A binder at this site on the universal stress protein had to cover exposed aliphatic and aromatic side chains while accommodating the charged residues among them, across a surface made of both helix and strand.

Target sequence: MNDLPNSCIDGRVVAVRFRYVLVEYDGSTRTWMAVQRAADIAIEHGARLHVLWVVDMPTVGLDVALSVFEDEVWYATGQLESLRRDLGDRLAHTQIAVRVGERVREIVRYAREYSVGEVVVPVDRRMPKFMSAGARIKRMLADEGCKVTVVDVGDRS

Starting minibinder, 90 residues: MEVFAQYSSEDANLIGFEIEEEDSKELIYLIKDKKGKRYRVFIKVNKNGKKISESAKTKDGKEVDIDEIKEIVKNIKGEDSKLLKLLEQE

Here is the predicted structure of the unmutated complex.
């Protein structure tokens, strides 16, 4: 049996775990820059890029919020499709997804579902570092073998 | 609330949401057909998965025949086909 493109450890064949890179996109320049960094990482490592848009779901009743979050769901879908096209042929297989819920929780859930190896997030300068999305994601994915990369894109980007 | 289905193709876009309640689930499907027309489908099921109620509306609130929704989603497969099965129940 020829080696798979994977490593063989202790005389047993270990299935190649696809290396996935996850990044959040919300249409802002800050997250667009994070997507560019995540795309570079994915290309460098031969990994598949996943781009996630999280629509915030208010705690009030769904009836009140439905028209508002539906518009954002369809806007997000269109923006993600456009972004995938703009990433070009080298990343044509990029997975795009829309989730609804609390931002950090949905990012972590997605990362677990796909066994993501790296999550890329922009820095949040408006919060203490320990309260940032990046810090929360790192804590929740501790011991999951998932690297969290925080991208500093500056205030005026 | 959790997304439990997502489908995107030239033919239709569908995103399904599930809200757990004490003795039932509410399922909400947001659908955009190939012409860009938007629909909302509301289905409530009990804990056994039996449909309690169903309705469909356009985005602007006009009632839509369930048979029209079935036609839009008839070719969806897998987990996304749950909507069609629920619409055909009863």

All structures and binding outcomes here are computed predictions, with no affinity measurements behind them. Each variant was made from the current lead, initially the starting design, and compared with it.

## Variant 1: F17A and L30M

With F17A and L30M, the modelled interface deteriorated. The binder's Phe17, on strand 2, had packed against target Phe69 and Val100, and its Leu30, on strand 3, against target Glu70, Val73 and Trp74. No reliable pose emerged. Losing the ring plausibly uncovered a hydrophobic patch, but the two mutations were not separated.

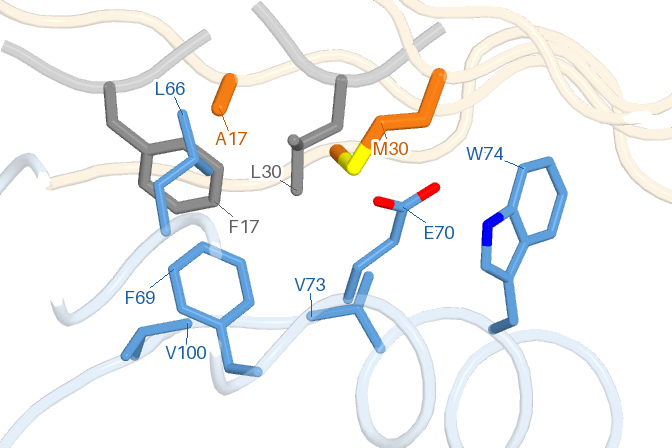
F17A and L30M near target Phe69, Val73, Trp74 and Val100, with old side chains gray, new ones orange and target residues blue. These views use one predicted model apiece and draw its polar contacts as dashes; the text counts only contacts that most of the models share.

## Variant 2: F17Y

F17Y made the modelled interaction weaker. Tyrosine kept target Val100 but lost Phe69, and the binder shifted, giving up contacts with target Arg109, Glu81 and Trp74. The added hydroxyl probably suited this nonpolar patch poorly.

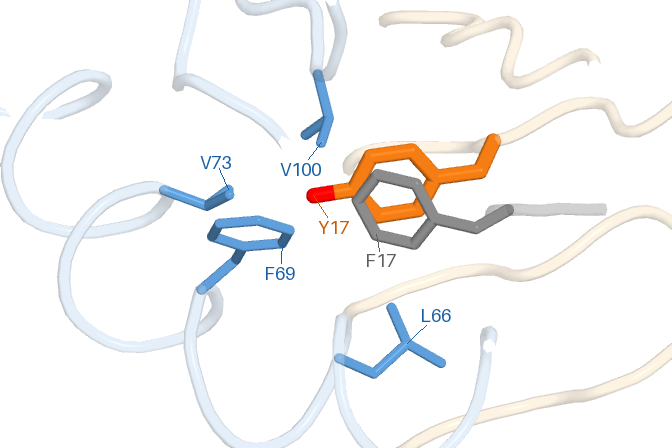
F17Y beside target Leu66, Phe69, Val73 and Val100.

## Variant 3: R40E and F42I

Together, R40E and F42I were expected to hurt badly. Both original strand 4 residues had rested on target Leu66, and the arginine had formed a salt bridge with target Glu70. The variant could not be placed with confidence. Repulsion between the glutamates was a likely contributor, as was the missing ring.

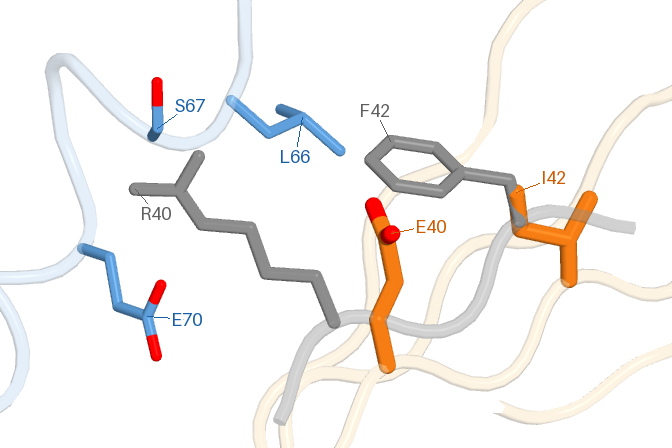
R40E and F42I near target Leu66, Ser67 and Glu70.

## Variant 4: I31D

The modelled interface deteriorated sharply with I31D, leaving no dependable pose. The binder's Ile31 had only grazed target Trp74, so direct contact explained little. Aspartate, charged and a poor strand former, may have destabilized the binder around strand 3.

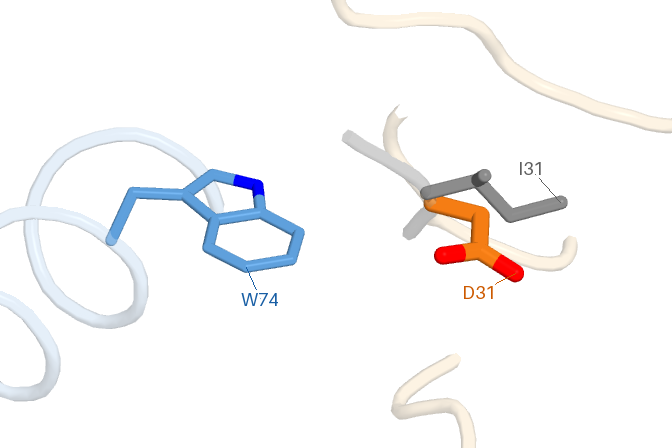
I31D with target Trp74.

## Variant 5: A12V and I15Y

With A12V and I15Y, the modelled interface improved. On strand 2, the binder's Tyr15 retained isoleucine's packing on target Val73 and Trp74, reached Val98 and hydrogen bonded to Thr77. Binder position 12 had no persistent contact before or after, making tyrosine the likelier cause, though it was not tested alone. Both mutations were carried forward.

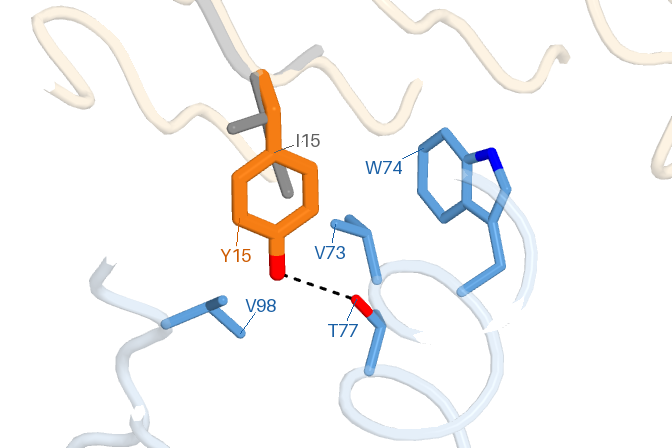
I15Y among target Val73, Trp74, Thr77 and Val98.

## Variant 6: I28L and A56I

I28L with A56I made the modelled interaction stronger. The binder's Ile28, on strand 3, had brushed target Leu62, and leucine brushed Leu66 as well. Position 56, on strand 5, made no lasting target contact either way. These light contacts hardly accounted for the gain, but both mutations joined the current lead.

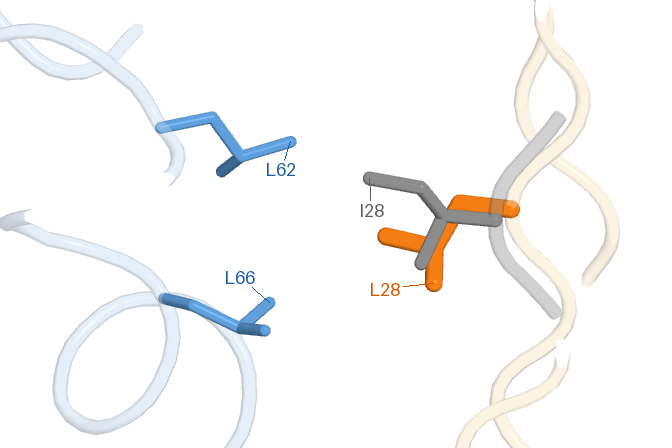
I28L near target Leu62 and Leu66.

## Variant 7: Y15R

Y15R was expected to hurt. Arginine still lay against target Val73 and Trp74, but lost the Val98 packing and the Thr77 hydrogen bond. A flexible, charged chain apparently filled this space less well than the phenol ring, so tyrosine stayed.

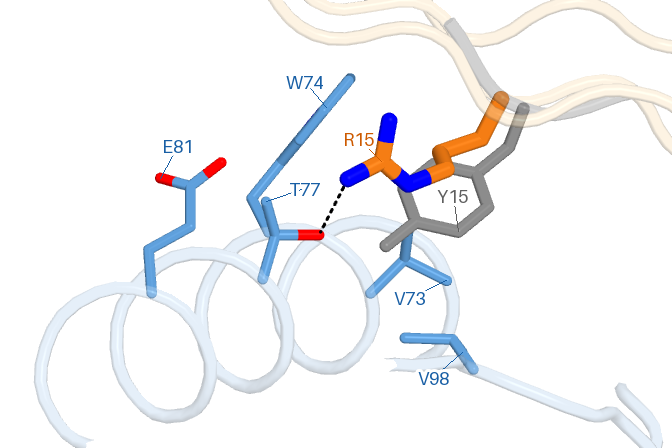
Y15R with target Val73, Trp74, Thr77, Glu81 and Val98.

## Variant 8: R38T and R40Y

After R38T and R40Y, the modelled interaction got much weaker, and no convincing pose remained. On strand 4, the binder's Arg38 had paired with target Asp71 and leaned on Trp74, while its Arg40 had paired with target Glu70. Removing both positive charges probably left this acidic stretch of helix poorly complemented.

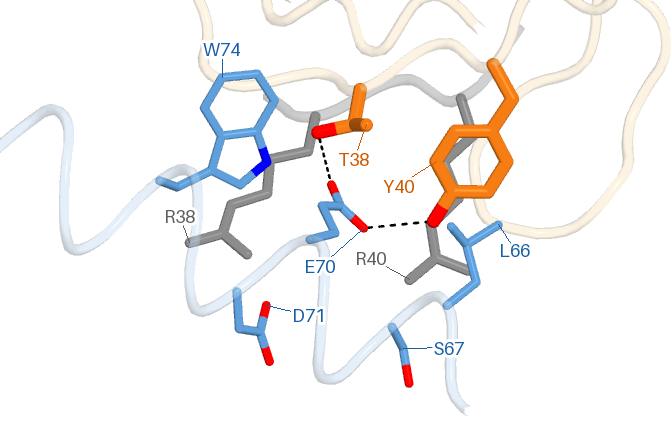
R38T and R40Y near target Leu66, Glu70, Asp71 and Trp74.

## Variant 9: F17L and R40I

Combining F17L with R40I made the modelled interface deteriorate greatly. Leucine held target Phe69 and Val100 but missed Val73, which the ring reached in the current lead. Isoleucine touched target Leu66 and Glu70 but could not form the salt bridge. The binder's Met1 also lost target Phe69, and its Gln6 lost a hydrogen bond to the target's Ile96 backbone. Either mutation could have been responsible.

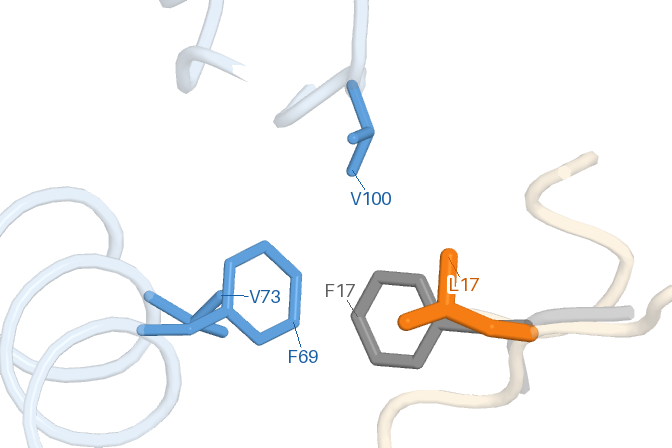
F17L beside target Phe69, Val73 and Val100.

## Variant 10: F42Y

F42Y alone was expected to hurt severely. Phenylalanine had packed on target Leu66, whereas tyrosine found no stable contact. Over on strand 1, the binder's Gln6 also lost its hydrogen bonds to the backbone of target Ile96 and Val98. Burying an unpaired hydroxyl is costly, and avoiding that may have disturbed how the sheet sat.

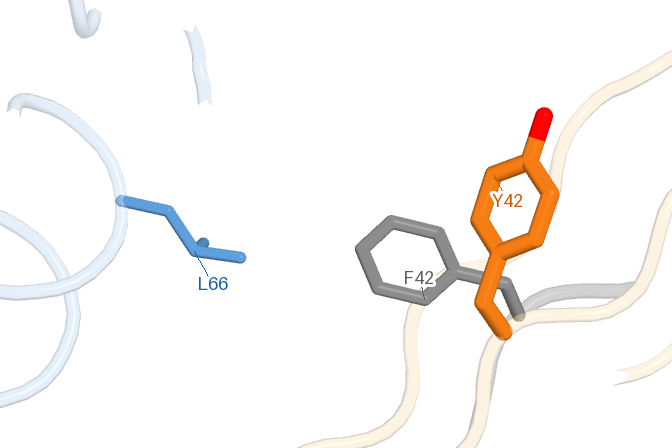
F42Y with target Leu66.

## Variant 11: S8I

The modelled interface improved with S8I, which entered the current lead. Serine, on strand 1, had been only in marginal contact with target Glu81, while isoleucine packed against both Glu81 and Ile96. The larger, branched side chain probably filled spare room, and its shape also suits a strand.

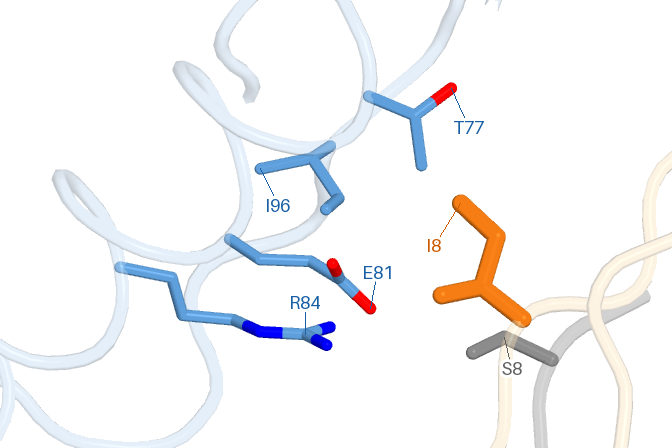
S8I among target Thr77, Glu81, Arg84 and Ile96.

## Variant 12: Y15F and R40H

Y15F plus R40H left the modelled interaction far weaker. Phenylalanine preserved tyrosine's packing but lost the hydrogen bond to target Thr77, and histidine replaced the salt bridge to target Glu70 with a hydrogen bond. Elsewhere the binder gained packing on target Thr77 and Leu62, but its Phe17 and Leu30 both lost target Val73. The two polar interactions likely mattered, in unknown proportion.

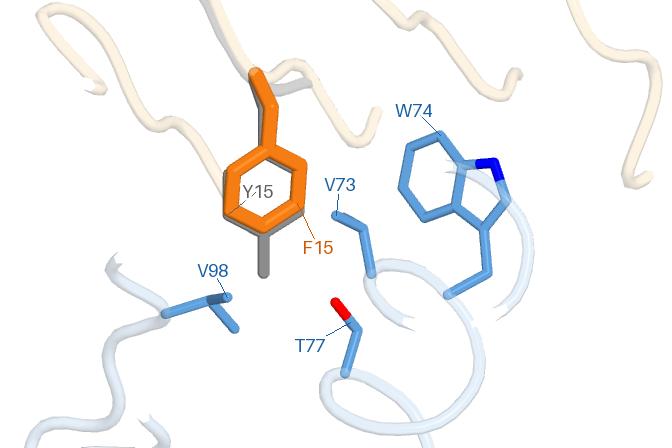
Y15F among target Val73, Trp74, Thr77 and Val98.

## Variant 13: V3L

With V3L, the modelled interface deteriorated. Valine, on strand 1, had packed against target Arg99 and Val100, and leucine kept only Arg99. The binder's Phe17 and Leu30 also came off target Val73. Valine's compact shape seemed to fit the target strand better.

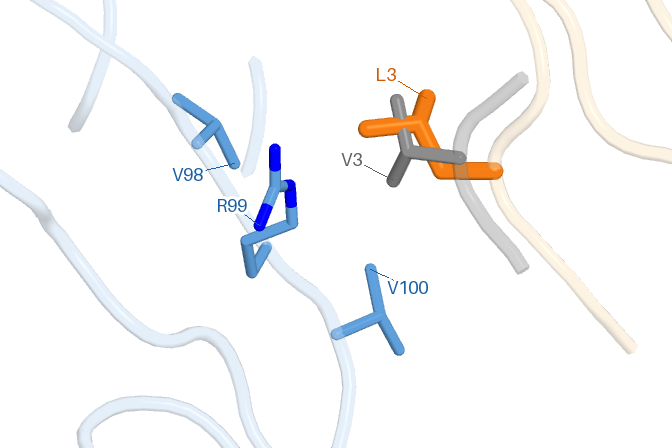
V3L beside target Val98, Arg99 and Val100.

## Variant 14: F4I

F4I left the modelled interaction essentially unchanged and was not kept. Neither side chain at this strand 1 position consistently touched the target, which probably explained the tolerance.

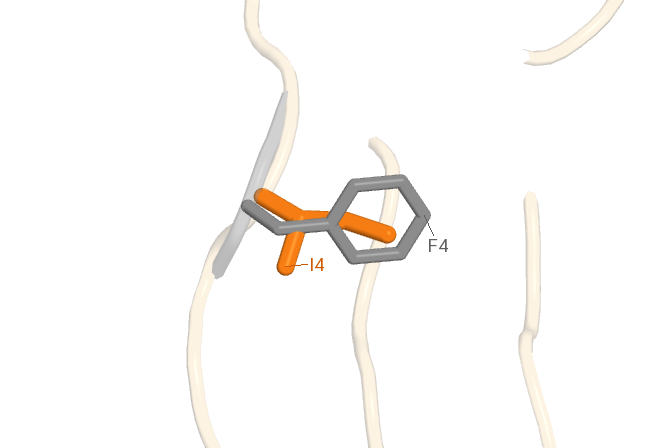
F4I, with no target residue close enough to be drawn.

## Variant 15: E2R

E2R was expected neither to help nor to hurt appreciably. Glutamate, on strand 1, had formed a salt bridge with target Arg109, which the new arginine merely skimmed. That ion pair apparently contributed little, perhaps because water competed for it. The current lead kept glutamate.

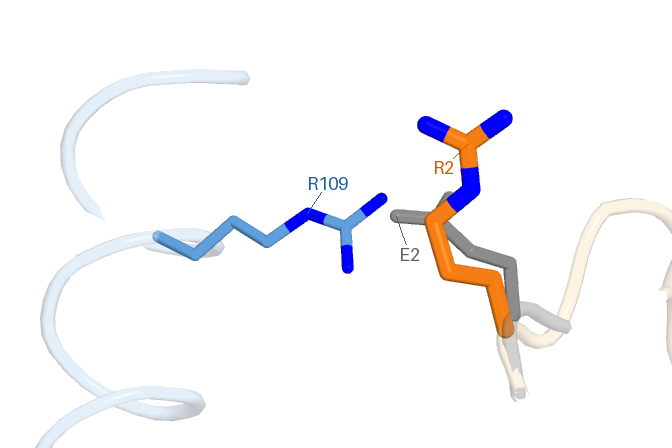
E2R with target Arg109.

## Variant 16: Q6K and N13K

The modelled interface deteriorated steeply with Q6K and N13K. The binder's Gln6 had hydrogen bonded to the backbone of target Ile96 and Val98 and packed on Ala97, and lysine did none of this. On strand 2, the binder's Lys13 kept target Trp74 and added Thr77 packing and a Glu81 salt bridge. However, its Ile8 lost target Glu81 and Ile96, and its Phe17 lost target Val73. Glutamine's amide can both donate and accept hydrogen bonds, and the new ion pair probably could not offset losing it and the nearby packing.

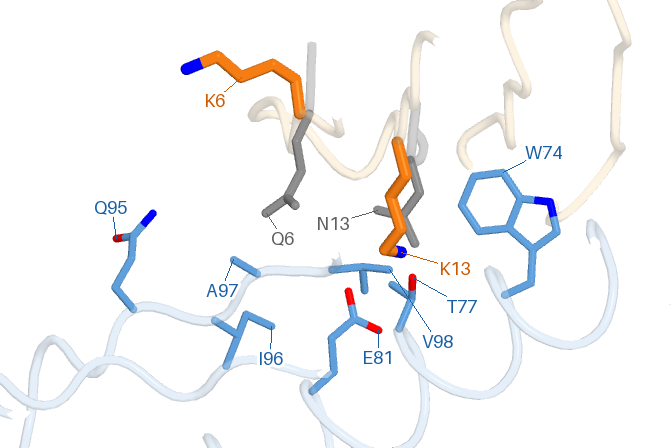
Q6K and N13K near target Trp74, Thr77, Glu81, Ile96, Ala97 and Val98.

## Variant 17: F17M and L30M

F17M with L30M made the modelled interaction much weaker. The binder's Met17 held target Phe69 but lost Val73 and Val100, while its Met30 traded target Trp74 for Phe69. Hydrophobicity alone seemed insufficient, as the two flexible chains did not reproduce the original coverage.

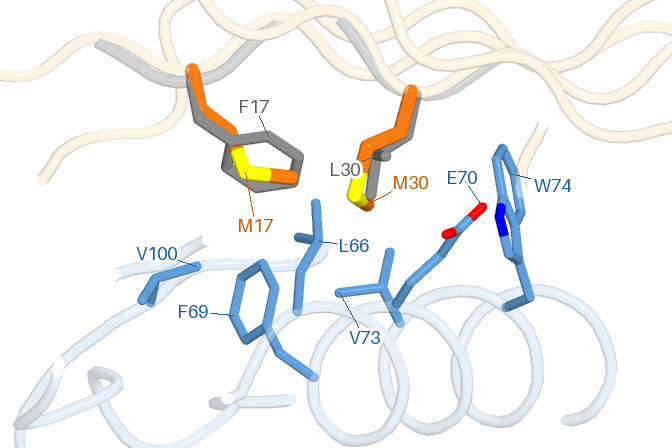
F17M and L30M near target Phe69, Glu70, Val73, Trp74 and Val100.

## Variant 18: L14W and L28A

L14W and L28A were together expected to hurt greatly. Binder position 14, on strand 2, only grazed target Trp74 before and after, and alanine at 28 lost the light contact with target Leu62. The binder's Phe17 swapped target Val73 for Leu66 and its Ile19 picked up target Leu62, while its Arg40 and Ile8 lost packing on target Leu66 and Glu81, respectively. This suggested a wider rearrangement, which either mutation could have caused.

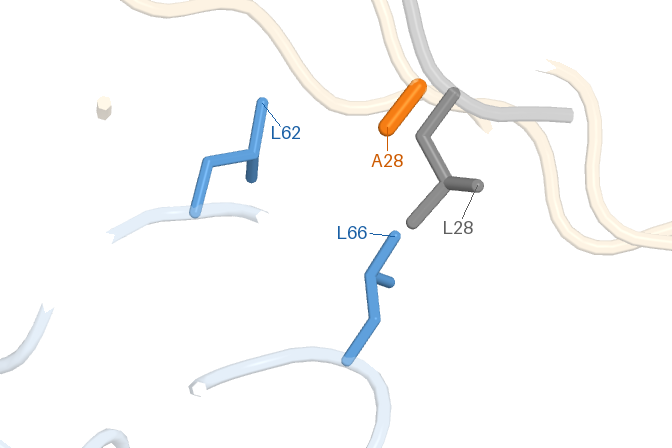
L28A near target Leu62 and Leu66.

## What the predictions favored

The best design was variant 11, carrying S8I, A12V, I15Y, I28L and A56I. Its interface was confidently modelled and far better than the starting one.

Final sequence: MEVFAQYISEDVNLYGFEIEEEDSKELLYLIKDKKGKRYRVFIKVNKNGKKISESIKTKDGKEVDIDEIKEIVKNIKGEDSKLLKLLEQE

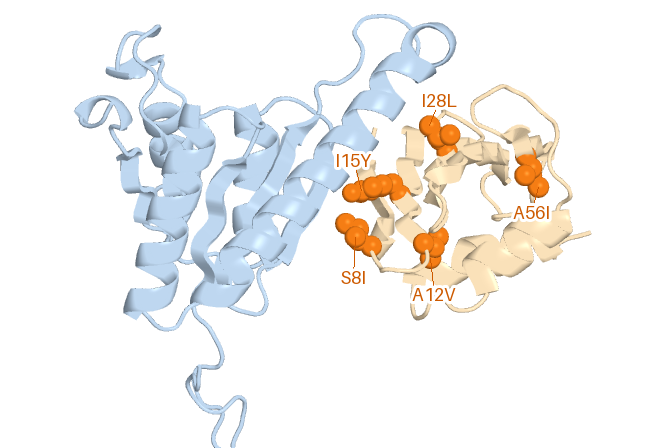
The final complex, with the target pale blue, the binder pale orange and side chains that differ from the start as orange spheres.

The predictions favored a closely fitted hydrophobic center: binder Phe17 on target Phe69, Val73 and Val100, with binder Leu30 alongside, and binder Tyr15 combining ring packing with a hydrogen bond to target Thr77. On strand 1, they favored branched Val3 and Ile8 flanking Gln6, whose amide engaged the target backbone. On strand 4, they favored Phe42 on target Leu66, and arginines at 38 and 40 facing target Asp71 and Glu70. Support for binder positions 6, 30, 38 and 40 came only from paired mutations.

The changes to avoid were hydroxyls on the binder's rings at 17 and 42, arginine at 15, leucine at 3 and aspartate at 31. Pairs that replaced its Phe17, Arg40 or Gln6, or trimmed its Leu28, were also consistently predicted to weaken binding.